# Substitutions in a nanobody against a DeoR-type HTH domain protein

The target was an HTH DeoR-type domain-containing protein from Bacteroidota.

Target sequence: MDYLTYTEKLNYLLEMIEKGRLTSLQQAAEKFDCSERTIRRMINMLREQGYQIKYSRVNKKYFIES

Starting nanobody, numbered sequentially along the chain: EVQLLESGGGEVQPGGSLRLSCAASGFTFSAFHMSWYRQAPGKQREWVSIIEVRGSTKYAESVKGRFTISRDNAKNTLYLQMSSLRAEDTAVYYCARTLILLPPGDESGVSYWGQGTLVTVKP

Structure prediction before any mutation:
Amino acid sequence: MDYLTYTEKLNYLLEMIEKGRLTSLQQAAEKFDCSERTIRRMINMLREQGYQIKYSRVNKKYFIES
Amino acid sequence: EVQLLESGGGEVQPGGSLRLSCAASGFTFSAFHMSWYRQAPGKQREWVSIIEVRGSTKYAESVKGRFTISRDNAKNTLYLQMSSLRAEDTAVYYCARTLILLPPGDESGVSYWGQGTLVTVKP
């Protein structure tokens, strides 16, 4: 996904989380061709924007708590 | 597919009121910030108001005290209650799903736009 702007990558990542498609930081890092540290920074940016992003150990995936 | 469909626009006299609605589909409505923008003839589109995922609301200075943003998550609907309308409020009003809370005037944080609904405040 190297052709996306940073904002487009953030939107894609948030939609992955919203749809229950993100199971690990490594998964997203591979998809966006970046480091896991970069994905962690992106998730923290989304949290600063007010999105309650959490990890479910039961379902083994990220989700947005409403 | 994400869809945002505005309604409630029309002609109104100065001092009048209108309520705009935005029906949302194709995403988990309650998980996103929602905002209203407007574009007057010959002017750039400007931010009007936002309601954040946790319920906090913010308004452009030009509409504070006259407009109220709200949402009904059970109906997937965003609202804008407009009162004390003035000629300068004449514009096409757009519903927007907002990803990033950027400073007013920076639309790059918007992820999807509605088609718009026209509000005309007659002299």

All structures and binding effects described here were predicted by computation, and none was measured.

The first candidate changed H to I at position 33 in the nanobody's CDR1 loop and R to Y at position 97 in CDR3. Predicted affinity worsened. Neither it nor the starting design could be placed reliably on the target, so no contact explained the result. The starting design remained the baseline.

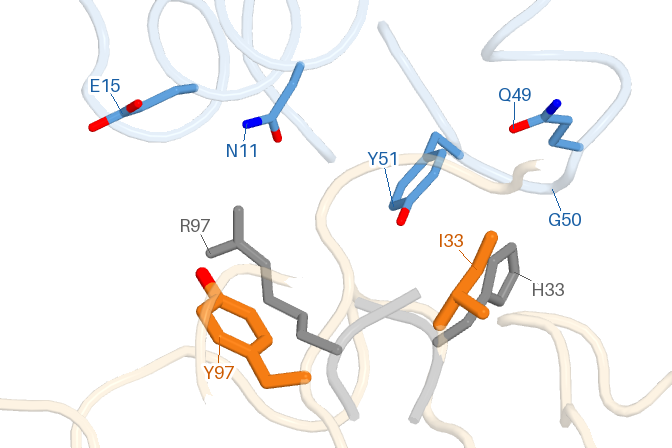
H to I at position 33 and R to Y at position 97, with old side chains gray, new ones orange, and target N11, E15, Q49, G50 and Y51 blue. These views use one predicted model apiece and draw its polar contacts as dashes; the text goes by what most predictions agree on, which may be fewer bonds.

Once T to I at position 98 in CDR3 was introduced, the nanobody was predicted to bind more tightly. It now took a defined pose, with the backbone of I98 hydrogen-bonded to target Y51. Because that bond did not use the new side chain, isoleucine may have helped indirectly, by steadying the loop. This candidate became the baseline.

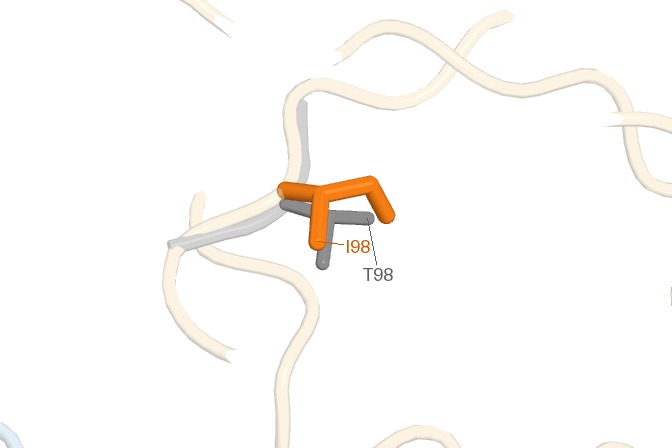
T to I at position 98, with no target residue near enough to be drawn.

With F to P at position 32 in CDR1, predicted binding went down. F32 had rested against target L14, E18 and Y51, and without it the pose became uncertain. Proline lacks the broad aromatic surface and also restricts the backbone, either of which could have mattered.

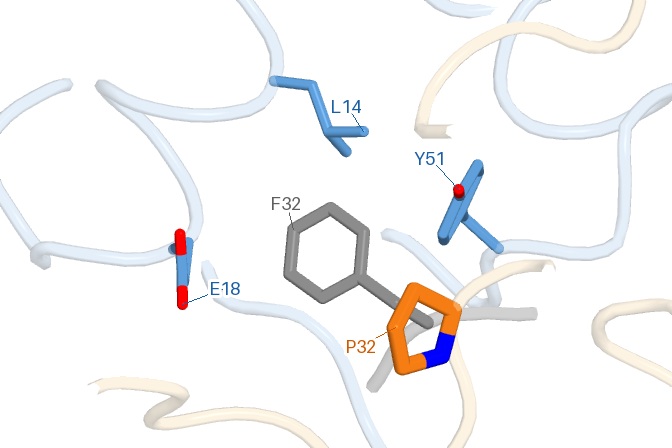
F to P at position 32, beside target L14, E18 and Y51.

The next candidate carried H to Q at position 33, and computed affinity worsened. H33 had hydrogen-bonded to the backbone of target Q49 and leaned on target Y51. Glutamine still bonded to Q49 but gave up the packing, suggesting that the flat ring fitted better. Binder V53 and I100 gained packing on target G50 and Q49, respectively, while binder T28 lost its packing on target E18 and binder L101 its backbone bond to Q49.

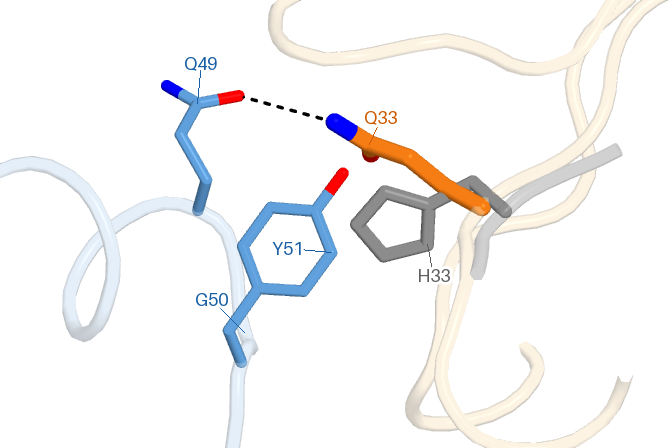
H to Q at position 33, beside target Q49, G50 and Y51.

Once V to I at position 53 in CDR2 and I to M at position 98 were introduced, modelled binding became tighter. V53 had only grazed target G50, whereas the longer isoleucine packed against target Y51. M98 kept the backbone bond to Y51. The added nonpolar contact was a plausible cause, although the two effects could not be separated. Both substitutions entered the baseline.

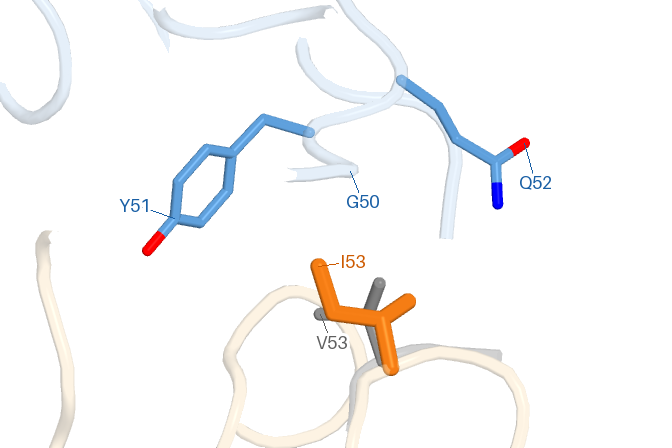
V to I at position 53, beside target G50, Y51 and Q52.

With T to R at position 28 in CDR1 and R to N at position 97, predicted binding fell sharply. T28 had held target E18 through packing and hydrogen bonds, and R97 had formed a salt bridge with target E15. The candidate had no dependable pose. Neutral asparagine cannot supply that charge pairing, but the bulky arginine at 28 may also have contributed.

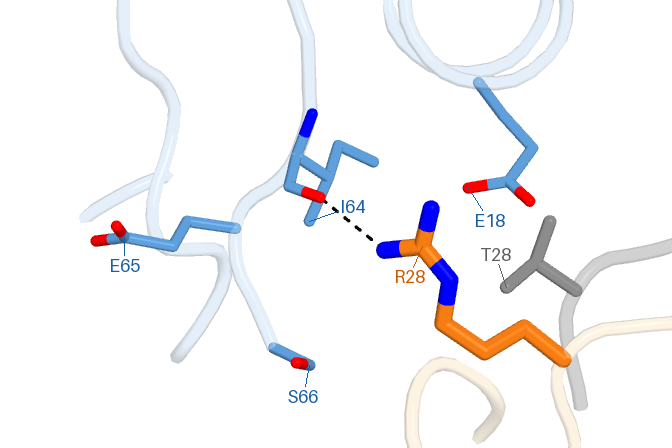
T to R at position 28, beside target E18, I64, E65 and S66.

The substitution L to V at position 99 in CDR3 lowered computed affinity. L99 had lain against T7, L10 and N11 on a target helix. Valine kept the backbone bond to target Y51 but no longer reached T7, which binder I100 contacted instead, and binder S30 lost its hydrogen bond to target S66. The shorter side chain apparently covered the helix less well.

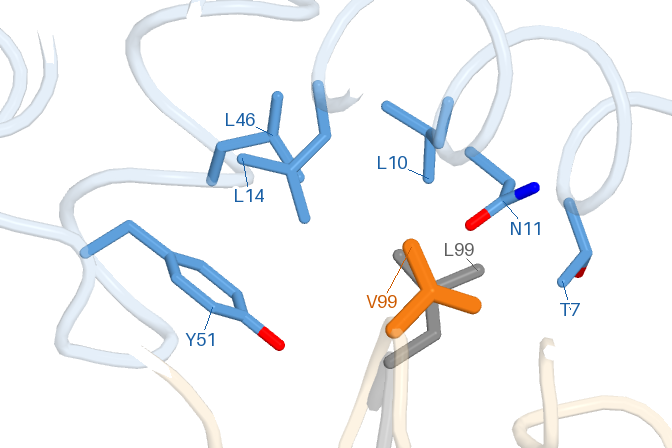
L to V at position 99, among target T7, L10, N11 and Y51.

Once L to I at position 99 was introduced, the nanobody became a far weaker binder in the prediction. Leucine's helix packing and backbone bond gave way to an unresolved pose. The two residues are isomers, so shape probably mattered: isoleucine, like valine, branches next to the backbone, whereas leucine carries its branch farther out.

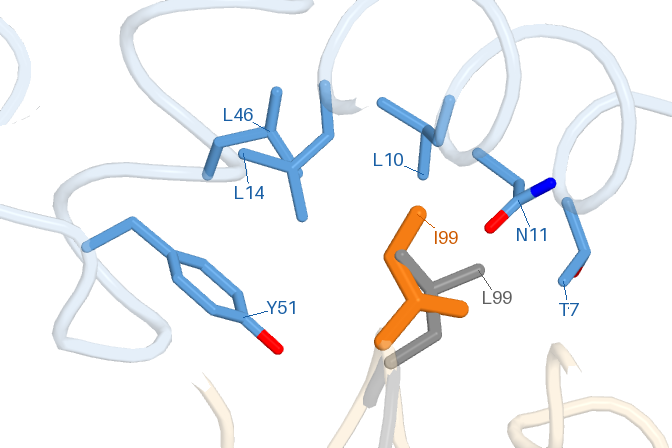
L to I at position 99, among target T7, L10, N11 and Y51.

With R to K at position 54 in CDR2 and Y to F at position 112 in CDR3, expected binding went down. Lysine, like arginine, merely brushed target Q52. Y112 had packed against target E15 and hydrogen-bonded to it, whereas phenylalanine made no lasting contact. The bond from binder S30 to target S66 also disappeared. The missing tyrosine hydroxyl was the likelier cause, though it was not tested alone.

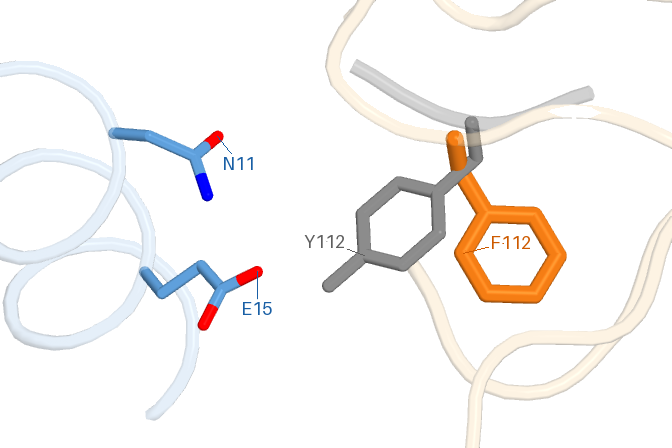
Y to F at position 112, beside target N11 and E15.

Another candidate combined L to V at position 99 with L to P at position 101, and predicted affinity worsened greatly. In the baseline, L99 had covered the target helix and the backbone of L101 had bonded to target Q49. No reliable pose remained. Valine alone had cost less, so proline probably added to the damage, perhaps by bending CDR3 or removing a backbone NH.

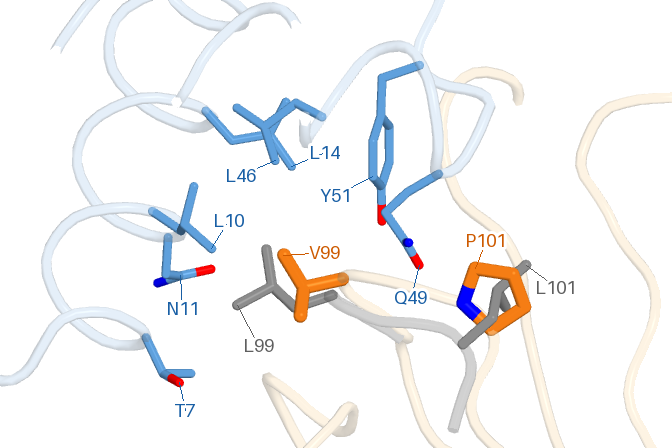
L to V at position 99 and L to P at position 101, laid onto the baseline pose near target T7, L10, N11, Q49 and Y51.

Once S to T at position 30 in CDR1 and Y to K at position 112 were introduced, modelled binding became much weaker. S30 had bonded to target S66 and Y112 to target E15, but the candidate could not be positioned with confidence. Although lysine complements glutamate in charge, its flexible chain may have been a poor substitute for the ring. Threonine's share was unknown.

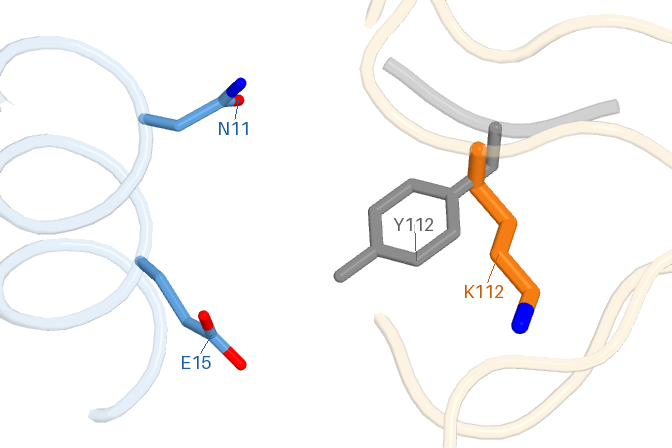
Y to K at position 112, beside target N11 and E15.

With R to I at position 54, predicted binding declined. Arginine had made only glancing contact with target Q52, and isoleucine made none that persisted. So small a change in contacts did not readily explain the loss.

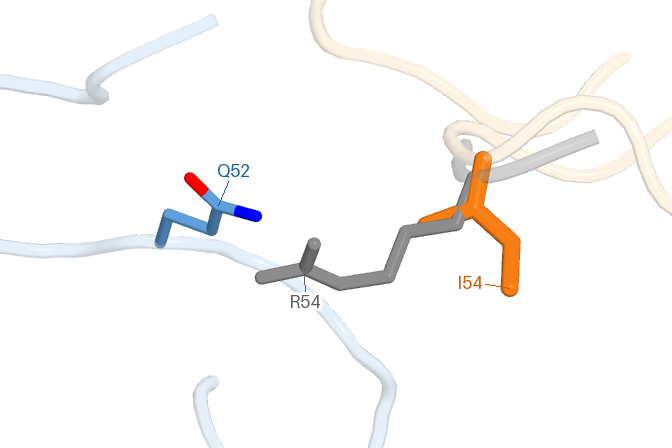
R to I at position 54, beside target Q52.

The next candidate paired T to K at position 28 with M to I at position 98. Computed affinity improved. K28 kept the backbone bond and packing with target E18, gave up threonine's side-chain bond to it, and reached the backbone of target I64 with a new hydrogen bond. I98 retained its backbone bond to target Y51, and binder I53 gained packing on target G50. Lysine's reach may have helped, but neither substitution was isolated. Both passed into the baseline.

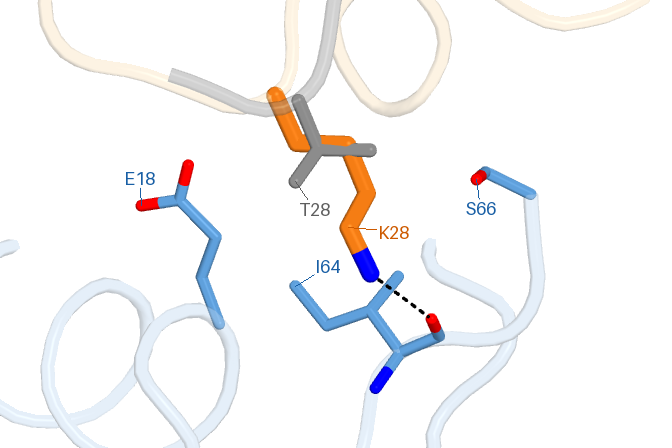
T to K at position 28, beside target E18, I64 and S66.

Once F to L at position 32 was introduced, the nanobody was expected to bind far more weakly. The ring had packed against target L14, E18 and Y51, and leucine left the pose undefined. Together with the proline result, this suggested that the site needed a broad, flat side chain as well as a nonpolar one.

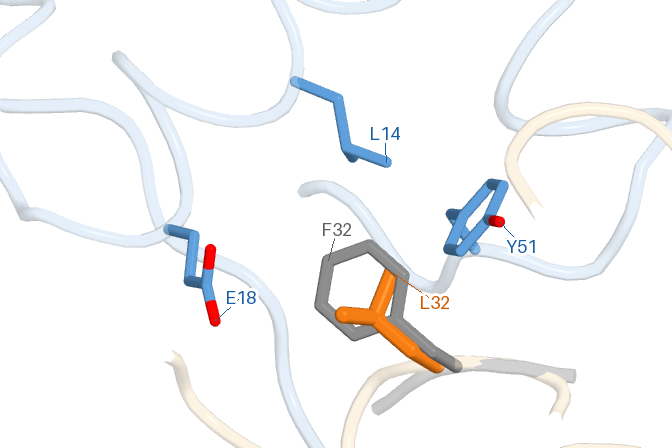
F to L at position 32, beside target L14, E18 and Y51.

With R to T at position 54 and L to Y at position 99, predicted binding dropped steeply. Position 54 had no stable contact before or after. Y99 kept target N11 and the backbone bond to target Y51 but lost target T7 and L10. Binder K28 lost its hold on target E18, while binder R97 gained a salt bridge to E18 and binder I100 met target Q49. The large ring may have shifted the interface.

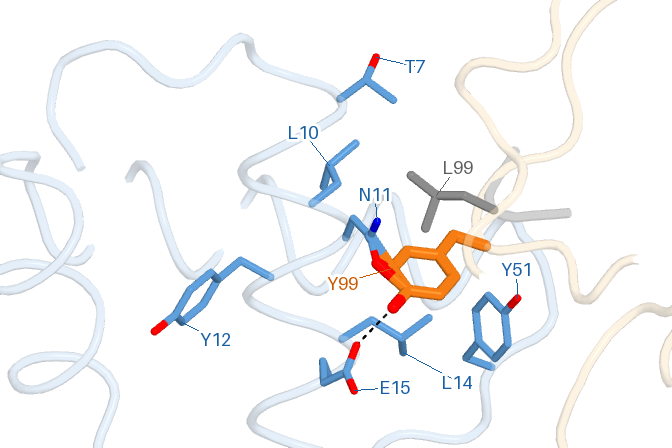
L to Y at position 99, among target T7, L10, N11, L14 and Y51.

A further candidate carried I to L at position 53 and Y to K at position 112, and computed affinity was much worse. I53 had sat against target G50 and Y51, and Y112 against target E15, but now no trustworthy pose emerged. Lysine at 112 had again accompanied a large loss, although altered branching at 53 could also have mattered.

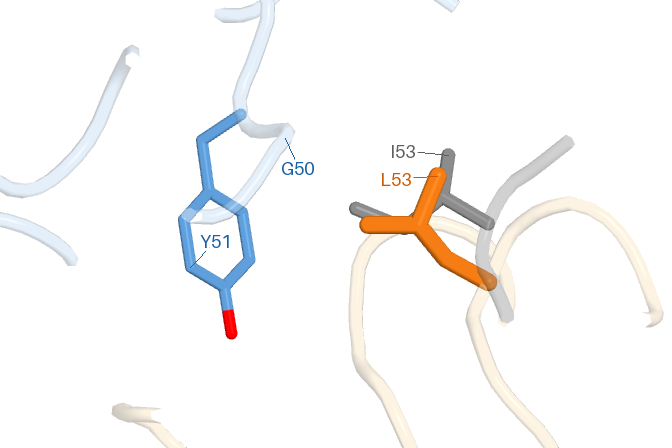
I to L at position 53, beside target G50 and Y51.

Once S to T at position 30 and Y to V at position 112 were introduced, modelled binding weakened greatly. T30 only skimmed target S66, where serine had made a hydrogen bond. V112 lost hold of target E15, and the salt bridge from binder R97 to E15 vanished too, hinting that tyrosine had supported it. New packing of binder I100 on target L10 and Q49 did not compensate.

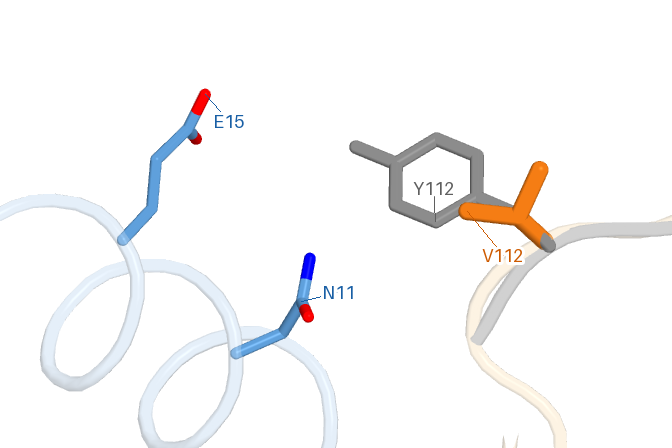
Y to V at position 112, beside target N11 and E15.

With F to Y at position 32 and I to P at position 100 in CDR3, expected binding fell a long way. F32 had nestled against target L14, E18 and Y51, while I100 had lightly touched target T7, L10, M45 and Q49. The candidate's placement was uncertain. A crowded hydroxyl or a proline distorting the loop next to L99 could each have been responsible.

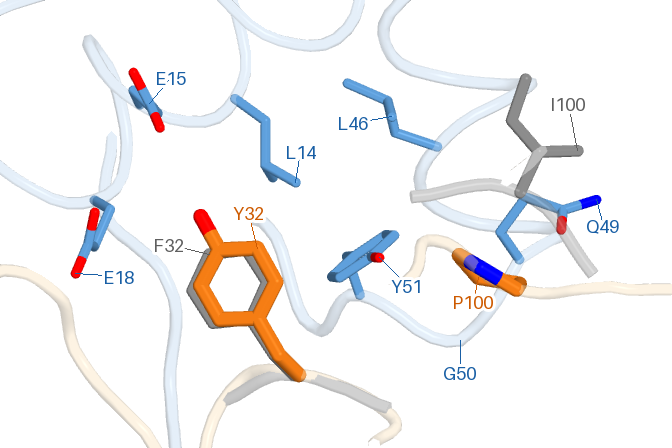
F to Y at position 32 and I to P at position 100, laid onto the baseline pose near target L14, E18, Q49 and Y51.

The substitution L to V at position 99 was repeated on the baseline that now held K28 and I98, and predicted affinity worsened greatly. Valine kept target N11 and the backbone bond to target Y51, but this time lost target L10 as well as T7. Binder I100 gained packing on target L10 and Q49. The wider loss at position 99 may explain why the same substitution cost more in this background.

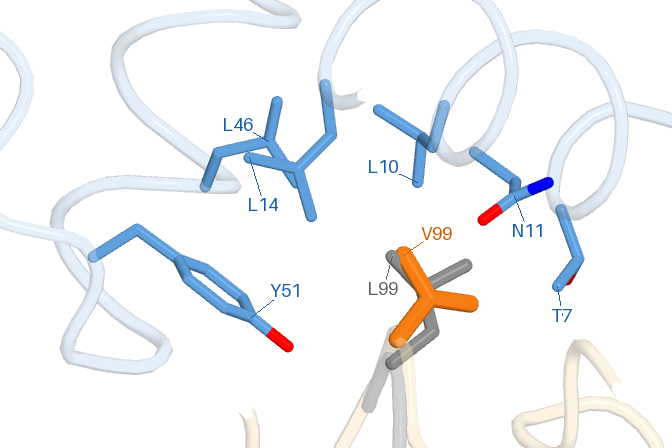
L to V at position 99, among target T7, L10, N11, L14 and Y51.

The best design overall carried T to K at position 28, V to I at position 53 and T to I at position 98. It had a confidently modelled interface and was predicted to bind far better than the start.

Final sequence: EVQLLESGGGEVQPGGSLRLSCAASGFKFSAFHMSWYRQAPGKQREWVSIIEIRGSTKYAESVKGRFTISRDNAKNTLYLQMSSLRAEDTAVYYCARILILLPPGDESGVSYWGQGTLVTVKP

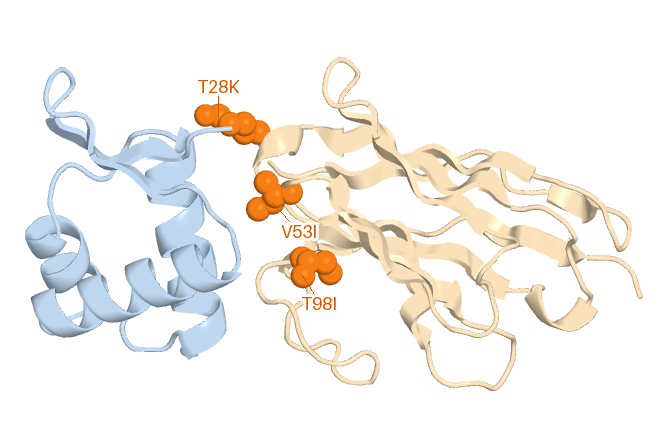
The final complex, with the target pale blue, the nanobody pale orange and the side chains that differ from the start as orange spheres.

The predictions favored a closely fitted nonpolar core around target Y51 and the neighboring helix. In the binder, this meant phenylalanine at 32, leucine at 99 and isoleucine at 53, with the backbones of I98 and L99 bonded to target Y51 and that of L101 to target Q49. Position 98 did better with isoleucine than threonine and also accommodated methionine.

Around that core, they favored specific polar partners: binder R97 for target N11 and E15, binder Y112 for target E15, and binder H33 for the backbone of target Q49. Binder S30 met target S66, and the long K28 spanned target E18 and I64. The preferences at binder positions 28, 30, 53, 97 and 112 rested on paired substitutions and were less certain.

The predictions disfavored replacing the ring at 32, changing leucine's length or branching at 99, and exchanging R54 despite its scant contact. Candidates that put proline into the contacting loops or removed a partner of target E15 also fared poorly. Even chemically similar replacements were often costly, which suggested that this surface selected for side-chain shape as much as for chemical class.